The target was a cupin domain-containing protein from Phenylobacterium sp.

Target sequence: MPAELTGDIDPTTAWPDNRFAPTANGTSCFVIEVPPDAPYTPPFMHSTETLDYLVVLRGEIYCVLEDGEVLLKTGDICVQRGARHAWSNRTSAPCLLFAVMIDGVSG

Starting nanobody (numbered sequentially, not by an antibody scheme): QVQLVESGGGSVQAGGSLRLSCAASGSVYRLKTMAWFRQAPGKGREGVAVIGFGPYYADAVKGRFTISQDNAKNTLYLQMNSLKPEDTAMYYCAATSTLLIPNGGVTEGRFSYWGQGTQVTVSS

Predicted structure:
Amino acid sequence: MPAELTGDIDPTTAWPDNRFAPTANGTSCFVIEVPPDAPYTPPFMHSTETLDYLVVLRGEIYCVLEDGEVLLKTGDICVQRGARHAWSNRTSAPCLLFAVMIDGVSG
Amino acid sequence: QVQLVESGGGSVQAGGSLRLSCAASGSVYRLKTMAWFRQAPGKGREGVAVIGFGPYYADAVKGRFTISQDNAKNTLYLQMNSLKPEDTAMYYCAATSTLLIPNGGVTEGRFSYWGQGTQVTVSS
Repeated sequence: MPAELTGDIDPTTAWPDNRFAPTANGTSCFVIEVPPDAPYTPPFMHSTETLDYLVVLRGEIYCVLEDGEVLLKTGDICVQRGARHAWSNRTSAPCLLFAVMIDGVSG
Repeated sequence: QVQLVESGGGSVQAGGSLRLSCAASGSVYRLKTMAWFRQAPGKGREGVAVIGFGPYYADAVKGRFTISQDNAKNTLYLQMNSLKPEDTAMYYCAATSTLLIPNGGVTEGRFSYWGQGTQVTVSS
């Protein structure tokens, strides 16, 4: 459904039920800060029903998948299509990502 | 701009309960992480509970405190049960537009918006 460019509803006037996921048929964008991994902490695998565009703004980070992992460096773009994944920051500094999440459906 | 206003503080005997509220107004949709901090006299400000990616609690309050929100009222809550004298502090509501992954806690420097604080006093 195309984005509504005019209308009476302002999404900035209320908290969503989920702070980062978009509303139905909507989009959301924000910065994610991932601190260095804590010792002996397993990766937190998760998924969302969204199309996500992410870019590393600062630092580097591993995207851990069910069958492998990919290192993303500053400037790298990642496209997530609902896959189960975790973020692992194996450096000593926070990693920053910019994310756009687009409401999706499993098909 | 975002404004945060805490309420619900007060005096209670050990073992008692209080519920803190933080009313948020302004551009609240931008807020991706919210937290309660506390500061005892002579000590630094410490993170108590965080909501955003998921709830996180400091070890000292796990099992006793619960962070929650009422989206219709744009209000953040901290339910504090089984209160101890060590919980005596000024409690602050804080928020930021960055989604912070709370690995081992959060620090006050990561938060952009702050309330004025509400005092909690727990007597023996």

All structures and effects on binding described here were computed, not measured.

The predicted verdict on Y29F + T98A was greatly reduced binding compared with the starting design. The binder's Tyr29, in CDR1, had rested against target Pro11 and Thr12, and Thr98, in CDR3, against target Val31. The substitutions removed both hydroxyls and shrank the side chain at 98. The model could no longer place the binder reliably, so the cause stayed unclear.

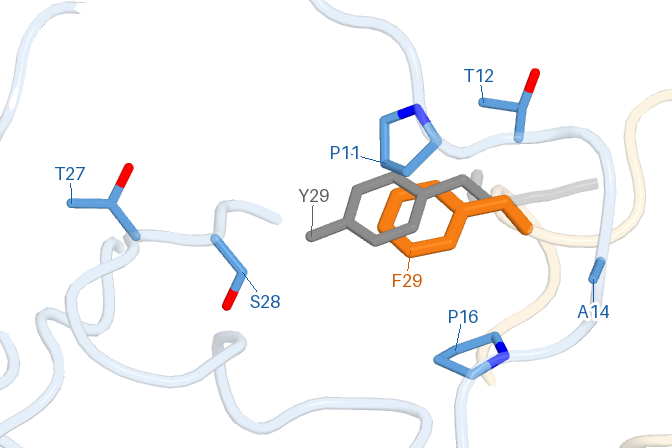
Y29F near target Pro11 and Thr12, with the old side chain gray, the new one orange and target residues blue. In every panel, a dashed line is a polar contact in that particular model; the text goes by what most predictions agree on, which may be fewer bonds.

After M34L + L100A + I101P, predicted binding deteriorated sharply. The binder's Met34 had lain against target Trp15 and Arg19, and Leu100 against target Glu33, while Ile101 paired its backbone with that of Glu33. Proline has no amide hydrogen to donate, so it may have broken that pairing, although no dependable complex emerged to confirm it.

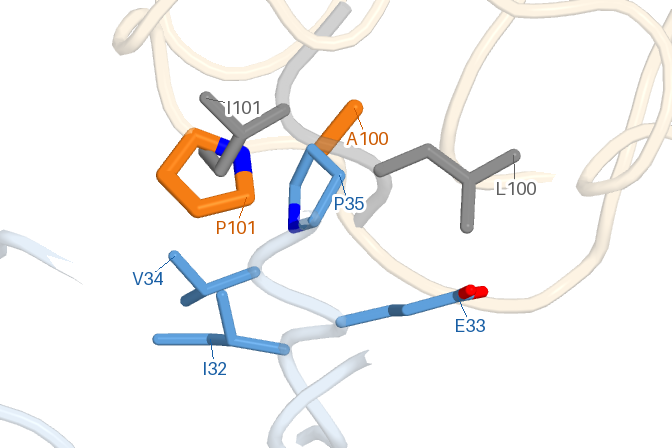
I101P and L100A beside target Ile32, Glu33, Val34 and Pro35.

My reading of the prediction was that I51K + T98R left binding about unchanged. In CDR2, Ile51 had only grazed target Arg19, and lysine only grazed target Asp17. The binder's Arg98 kept the contact with target Val31, reached Leu96 and formed a salt bridge with Glu33. Elsewhere, gains came with losses, including the hydrogen bond from binder Asn74 to the target Trp15 backbone. The starting sequence remained the working design.

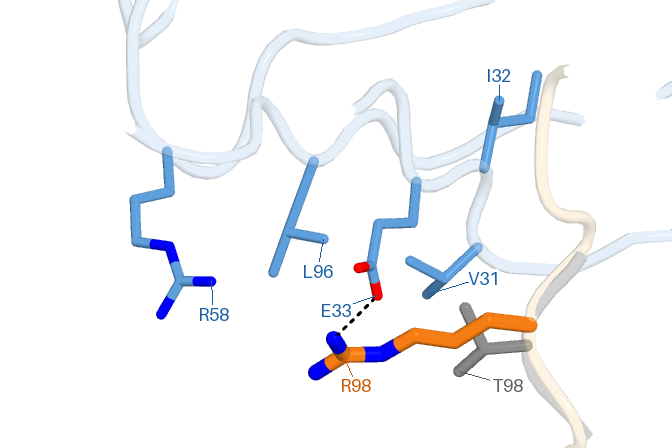
T98R with target Val31, Glu33 and Leu96.

Adding I51V + G52P + T98A was expected to make binding much weaker, and the binder's position became uncertain. Its Ile51 and Gly52 had merely brushed target Arg19, with Gly52 also near Phe20. Replacing flexible glycine with proline might have distorted CDR2, and alanine offered less surface to target Val31, but neither effect was isolated.

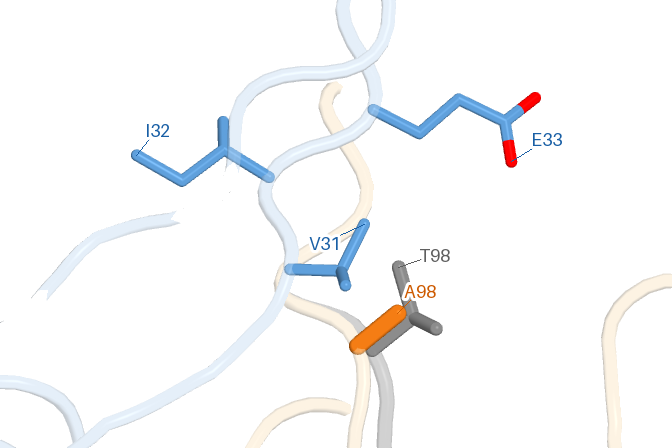
T98A next to target Val31, Ile32 and Glu33.

For Y29D + I51Y + F53N, the computed verdict was reduced binding. The binder's Asp29 hydrogen-bonded to target Thr12 but lost Pro11, while Tyr51 settled against target Arg19. In CDR2, Phe53 had nestled among target Phe20, Phe44 and His46, whereas asparagine reached only Phe20. Putting a small polar group into that aromatic cluster plausibly cost more than the new contacts returned.

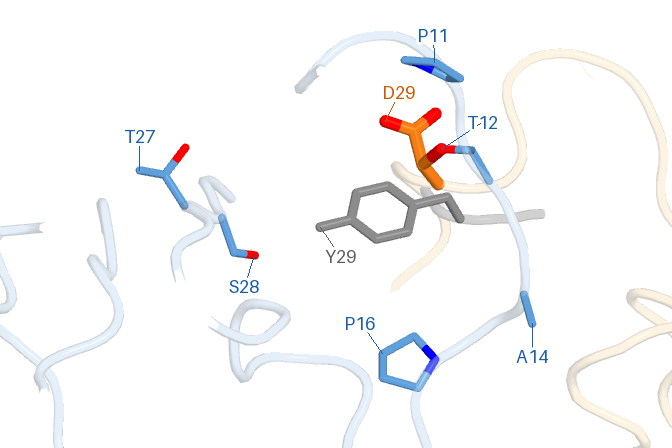
Y29D near target Pro11 and Thr12.

Modelled binding fell steeply after L99F + R110K, leaving no trustworthy arrangement to inspect. The binder's Leu99 had fitted against target Phe20, Phe30 and Ile32 while its backbone paired with Val31 and Glu33. A rigid ring may have been too bulky there. Lysine kept the charge with which binder Arg110 had bridged to target Glu33, though with a different reach.

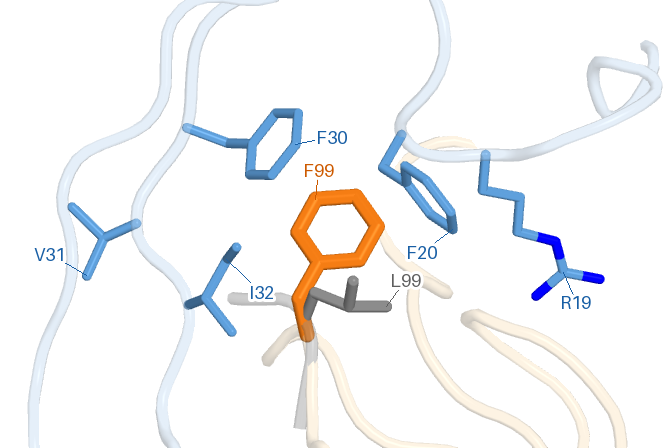
L99F among target Phe20, Phe30 and Ile32.

I took the prediction to mean that Y29F + I51W + T98F + L99R greatly weakened binding. No reliable complex formed. My main suspect was the binder's Arg99, which would bring a charge into the hydrophobic patch of target Phe20, Phe30 and Ile32. The added bulk at binder positions 51 and 98, or the missing hydroxyl at 29, could also have contributed.

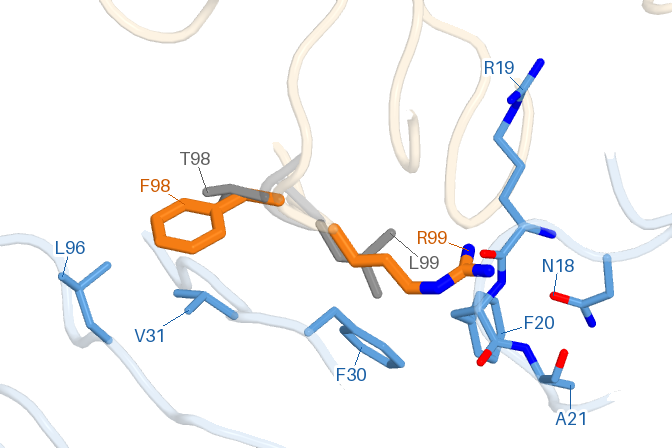
L99R and T98F laid onto the earlier design's pose, near target Phe20, Phe30 and Val31.

With I51P + R110Y added, binding was predicted to be far weaker, and the model found no convincing placement. Tyrosine could not reproduce the salt bridge from binder Arg110 to target Glu33. The binder's Ile51 had contributed little direct contact, so any harm from proline there would more likely have come through the shape of CDR2.

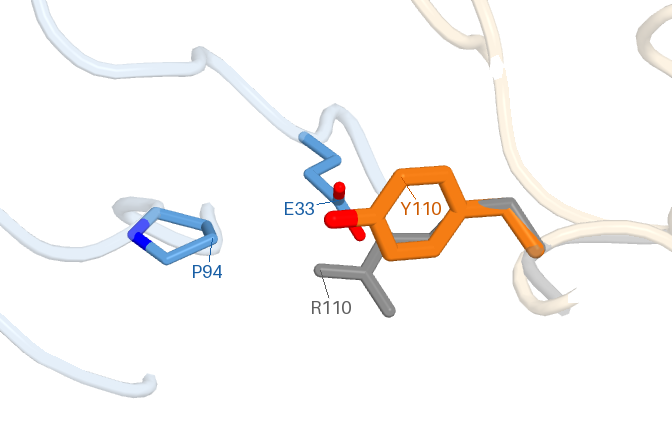
R110Y laid onto the earlier design's pose, near target Glu33 and Pro94.

The model's verdict on N103Q + R110S, both in CDR3, was improved binding. The binder's Asn103 had touched target Pro35 and Ala38 and hydrogen-bonded to the Pro36 backbone, while the longer glutamine bonded to Asp37. Ser110 replaced the salt bridge to target Glu33 with a hydrogen bond, suggesting that a positive charge was not essential there. Binder Tyr29 also lost touch with target Pro11. This variant became the working design, with the credit undivided between its substitutions.

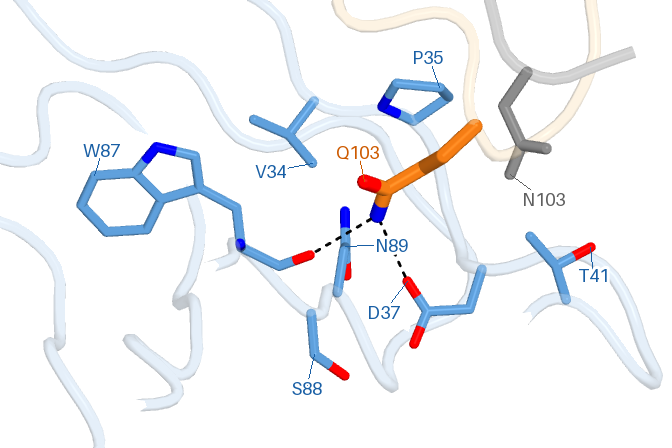
N103Q with target Val34, Pro35, Asp37 and Trp87.

Against the new working design, predicted binding deteriorated badly after Y29F + L31G + S110F, and the complex was too uncertain to read. Phenylalanine could not supply the hydrogen bond from binder Ser110 to target Glu33. The binder's Leu31 had bonded to target Arg19 through its backbone, which glycine could still do, although its flexibility might have loosened CDR1.

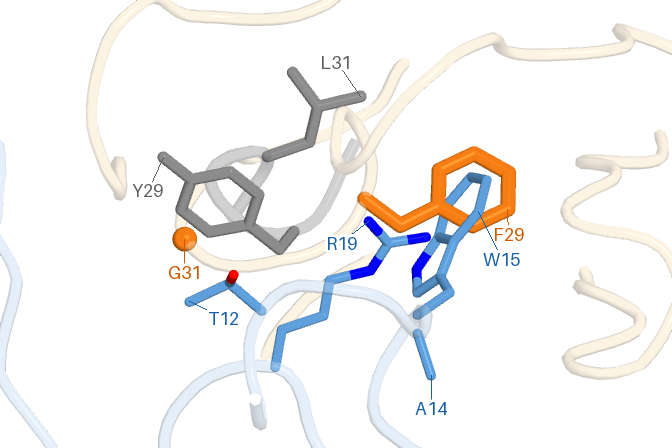
Y29F and L31G laid onto the earlier design's pose, near target Thr12, Trp15 and Arg19.

My conclusion from the model was that L31Y + I101P severely weakened binding, with no credible complex remaining. Tyrosine could in principle have kept the backbone bond from binder position 31 to target Arg19. Proline at 101 seemed the likelier culprit, since it again threatened the backbone pairing with target Glu33 and replaced an isoleucine lying against Ile32 and Val34.

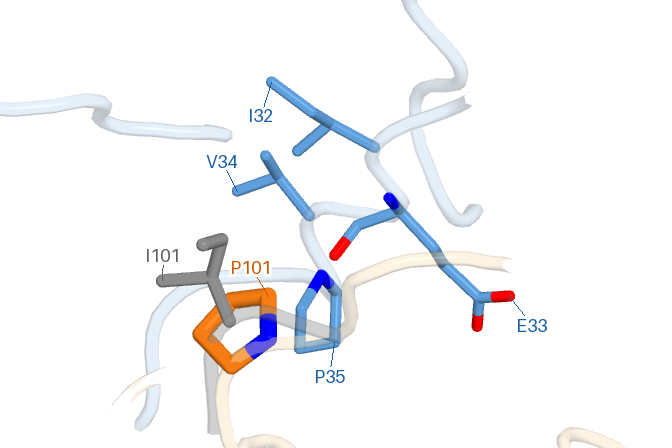
I101P laid onto the earlier design's pose, beside target Ile32, Glu33 and Val34.

Introducing L100P + G104P was expected to make binding far weaker. The binder's Leu100 had leaned on target Glu33, between the backbone-paired residues 99 and 101, and Gly104 had skimmed target Pro35, Pro36 and Ala38. The prolines probably restricted the shape CDR3 needed to follow this strand, though the model gave no firm structure to check.

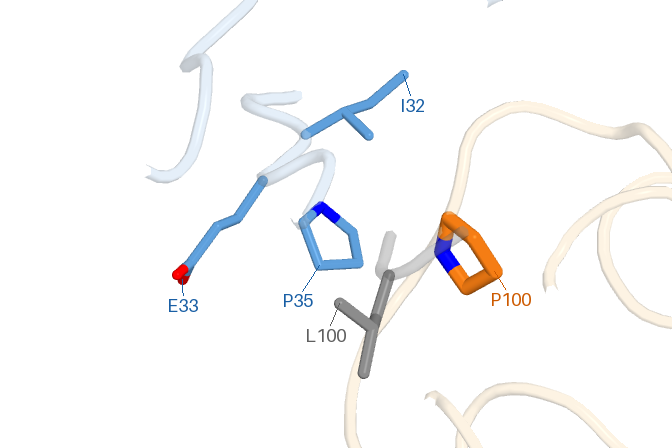
L100P beside target Ile32, Glu33 and Pro35.

The predicted verdict on S97L + L100T was reduced binding. The binder's Ser97 had lightly touched target Val31, and leucine found no consistent partner. Thr100 exchanged leucine's packing against target Glu33 for a hydrogen bond. A bond that competes with water may have been poor compensation for the lost nonpolar surface, but Leu97 could also have been responsible.

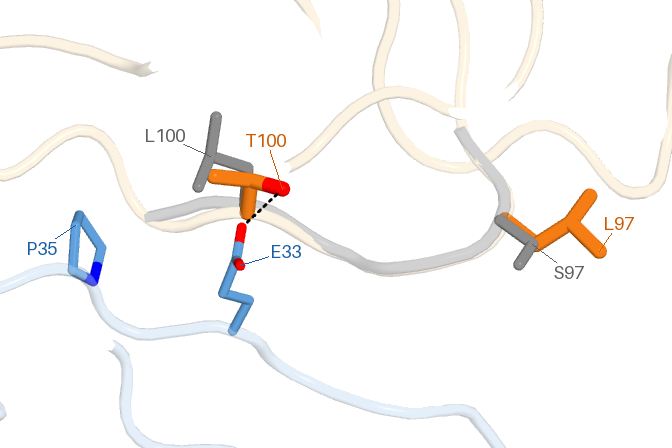
L100T and S97L with target Glu33 and Pro35.

After L31F + K32Y + G54H + G105Y, computed binding improved. The binder's Phe31 kept the backbone bond to target Arg19. Tyr32 gave up lysine's hydrogen bond to the Arg19 backbone but still lay against Arg19 and Phe30, adding contact with target Phe20 and a bond to the Cys29 backbone.

Where the glycines had offered little, binder His54 now met target Phe44, and Tyr105 covered target Pro36 and Ala38 while bonding to the Pro36 backbone. Binder Gln103 also gained contact with target Val34 and Pro36. Rings suit such aromatic and proline surfaces, which probably helped collectively. All four substitutions were carried forward.

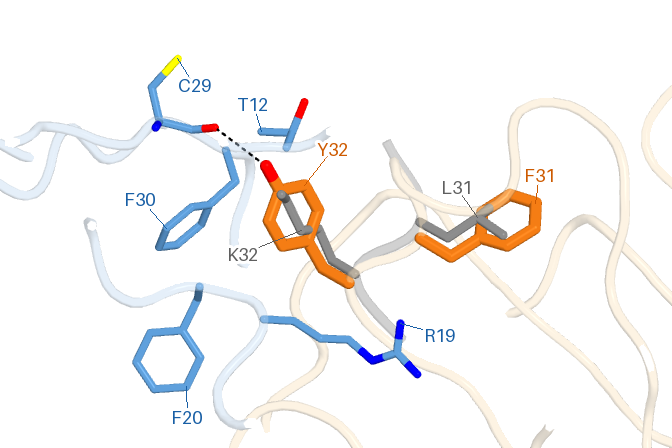
K32Y and L31F with target Arg19, Phe20, Cys29 and Phe30.

I read the prediction for R30S + F31W + Y105F + S110G as much weaker binding than the updated working design. The binder's Arg30 had scarcely reached target Thr12, and tryptophan added bulk at 31. The other substitutions removed the hydroxyls of binder Tyr105 and Ser110, and presumably their bonds to target Pro36 and Glu33. Without a reliable complex, the blame could not be divided.

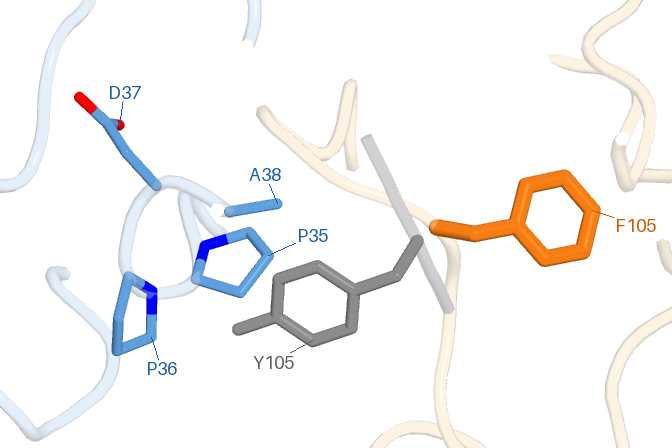
Y105F laid onto the earlier design's pose, near target Pro36 and Ala38.

Adding Y32L + L100I + I101N + Y105L made predicted binding much weaker. The binder's Leu32 lost target Phe20 and the Cys29 bond, and Leu105 had no lasting contact. Ile100 preserved leucine's contacts, while Asn101 kept the backbone pairing with target Glu33 but stopped touching Ile32 and Val34. Binder Ala24, Met34 and Asn71 also lost their packing against target Trp15. Backbone pairing apparently could not make up for so much lost side-chain contact.

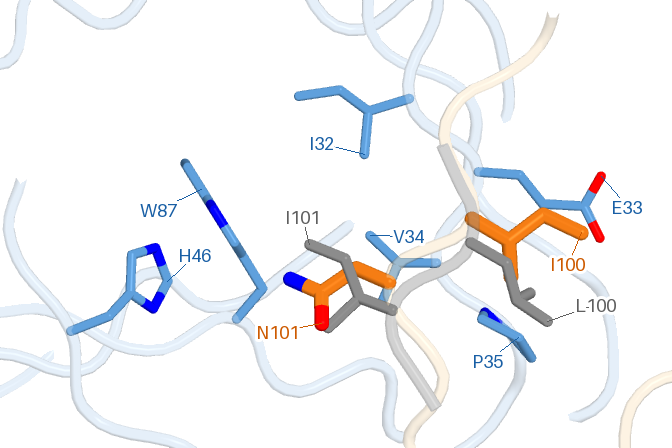
I101N and L100I along target Ile32, Glu33, Val34 and Pro35.

On Q103N + Y105Q, the modelled verdict was sharply reduced binding. Like glutamine, the binder's Asn103 hydrogen-bonded to target Asp37 and the backbones of Ala38 and Trp87, but it no longer lay against Val34, Pro35 and Pro36. Gln105 kept only target Ala38, losing both packing and the hydrogen bond at Pro36. This target loop seemed to need surface coverage as well as polar partners.

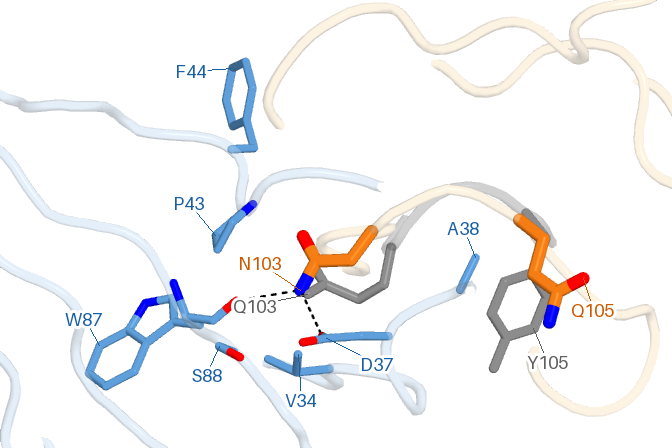
Q103N and Y105Q with target Val34, Asp37, Ala38 and Trp87.

Following Y29H + P55K + S97R, predicted binding improved. The binder's Tyr29 had by then only brushed target Thr12 and Trp15, whereas the smaller histidine sat against Thr12 and Thr13. Binder Phe53 also picked up target Thr48. Neither Lys55 nor Arg97 held a consistent target contact, so the contacts could not explain any part they played. This variant became the working design.

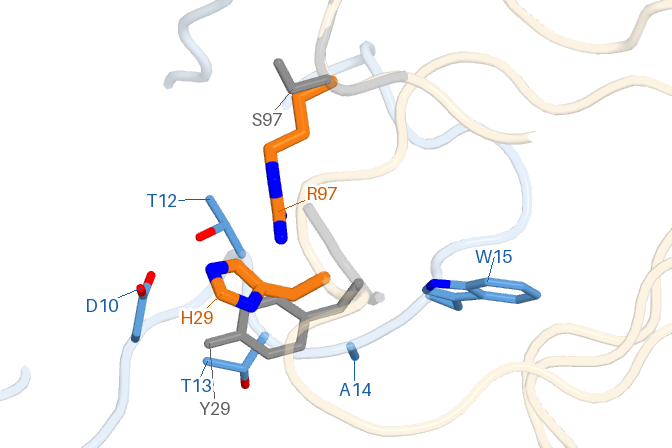
Y29H and S97R, with target Thr12, Thr13 and Trp15.

My reading was that H29Y + Y32N + F53Y + T98L greatly weakened predicted binding. The binder's Tyr29 lost histidine's hold on target Thr12 and Thr13, and Asn32 only grazed target Phe30, abandoning Arg19, Phe20 and Cys29. Tyr53 gained a hydrogen bond to target His46 but lost Thr48, while Leu98 added contact with target Glu33. Binder Val28 also stopped packing against target Trp15. The CDR1 losses probably outweighed the gains.

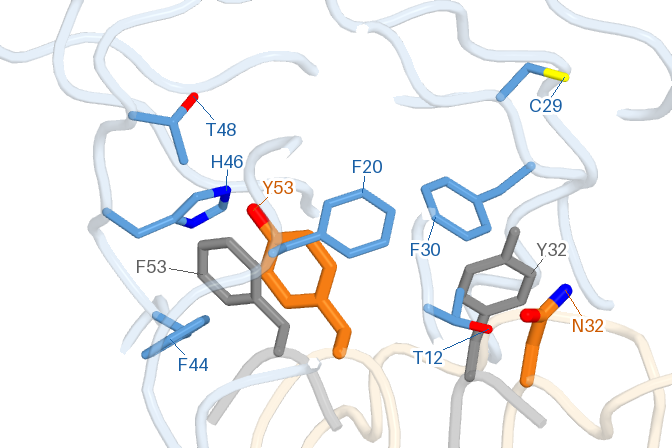
F53Y and Y32N with target Phe20, Phe30, Phe44 and His46.

The best design overall carried Y29H + L31F + K32Y + G54H + P55K + S97R + N103Q + G105Y + R110S. It had a confidently modelled interface and was predicted to bind far better than the start.

Final sequence: QVQLVESGGGSVQAGGSLRLSCAASGSVHRFYTMAWFRQAPGKGREGVAVIGFHKYYADAVKGRFTISQDNAKNTLYLQMNSLKPEDTAMYYCAATRTLLIPQGYVTEGSFSYWGQGTQVTVSS

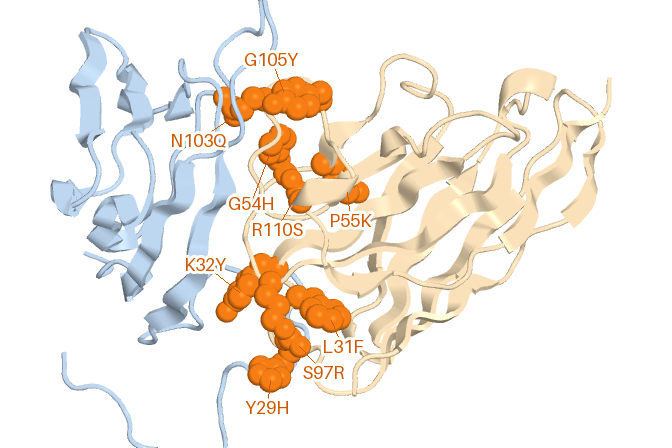
The whole final complex, with the target pale blue, the binder pale orange and side chains that differ from the start as orange spheres.

The predictions favored a binder whose CDR3 paired its backbone with target Val31 and Glu33, with aliphatic side chains at binder positions 99 to 101. Leu99 covered target Phe20, Phe30 and Ile32, and Ile101 met Val34. Further along, the preference was for binder Gln103 and Tyr105, which combined packing and hydrogen bonds on target Val34 to Ala38. A small polar serine at binder position 110 sufficed for target Glu33.

The other favored feature was aromatic coverage: binder Tyr32 against target Arg19, Phe20 and Phe30, and binder Phe53 and His54 around target Phe44, with His29 beside target Thr12 and Thr13. The binder's framework mattered to the modelled interface too, with Ala24, Asn71 and Asn74 joining CDR1's Val28 and Met34 around target Trp15, and Gln69 bonding to target Asp17 and Arg19.

The predictions argued against prolines in the CDR3 stretch that followed the target strand, a ring or charge at binder position 99, and smaller replacements at 32, 53, 103 or 105. Extra hydrogen bonds did not rescue variants that gave up packing. Because every variant combined substitutions, these preferences were better supported as a pattern than at any single position.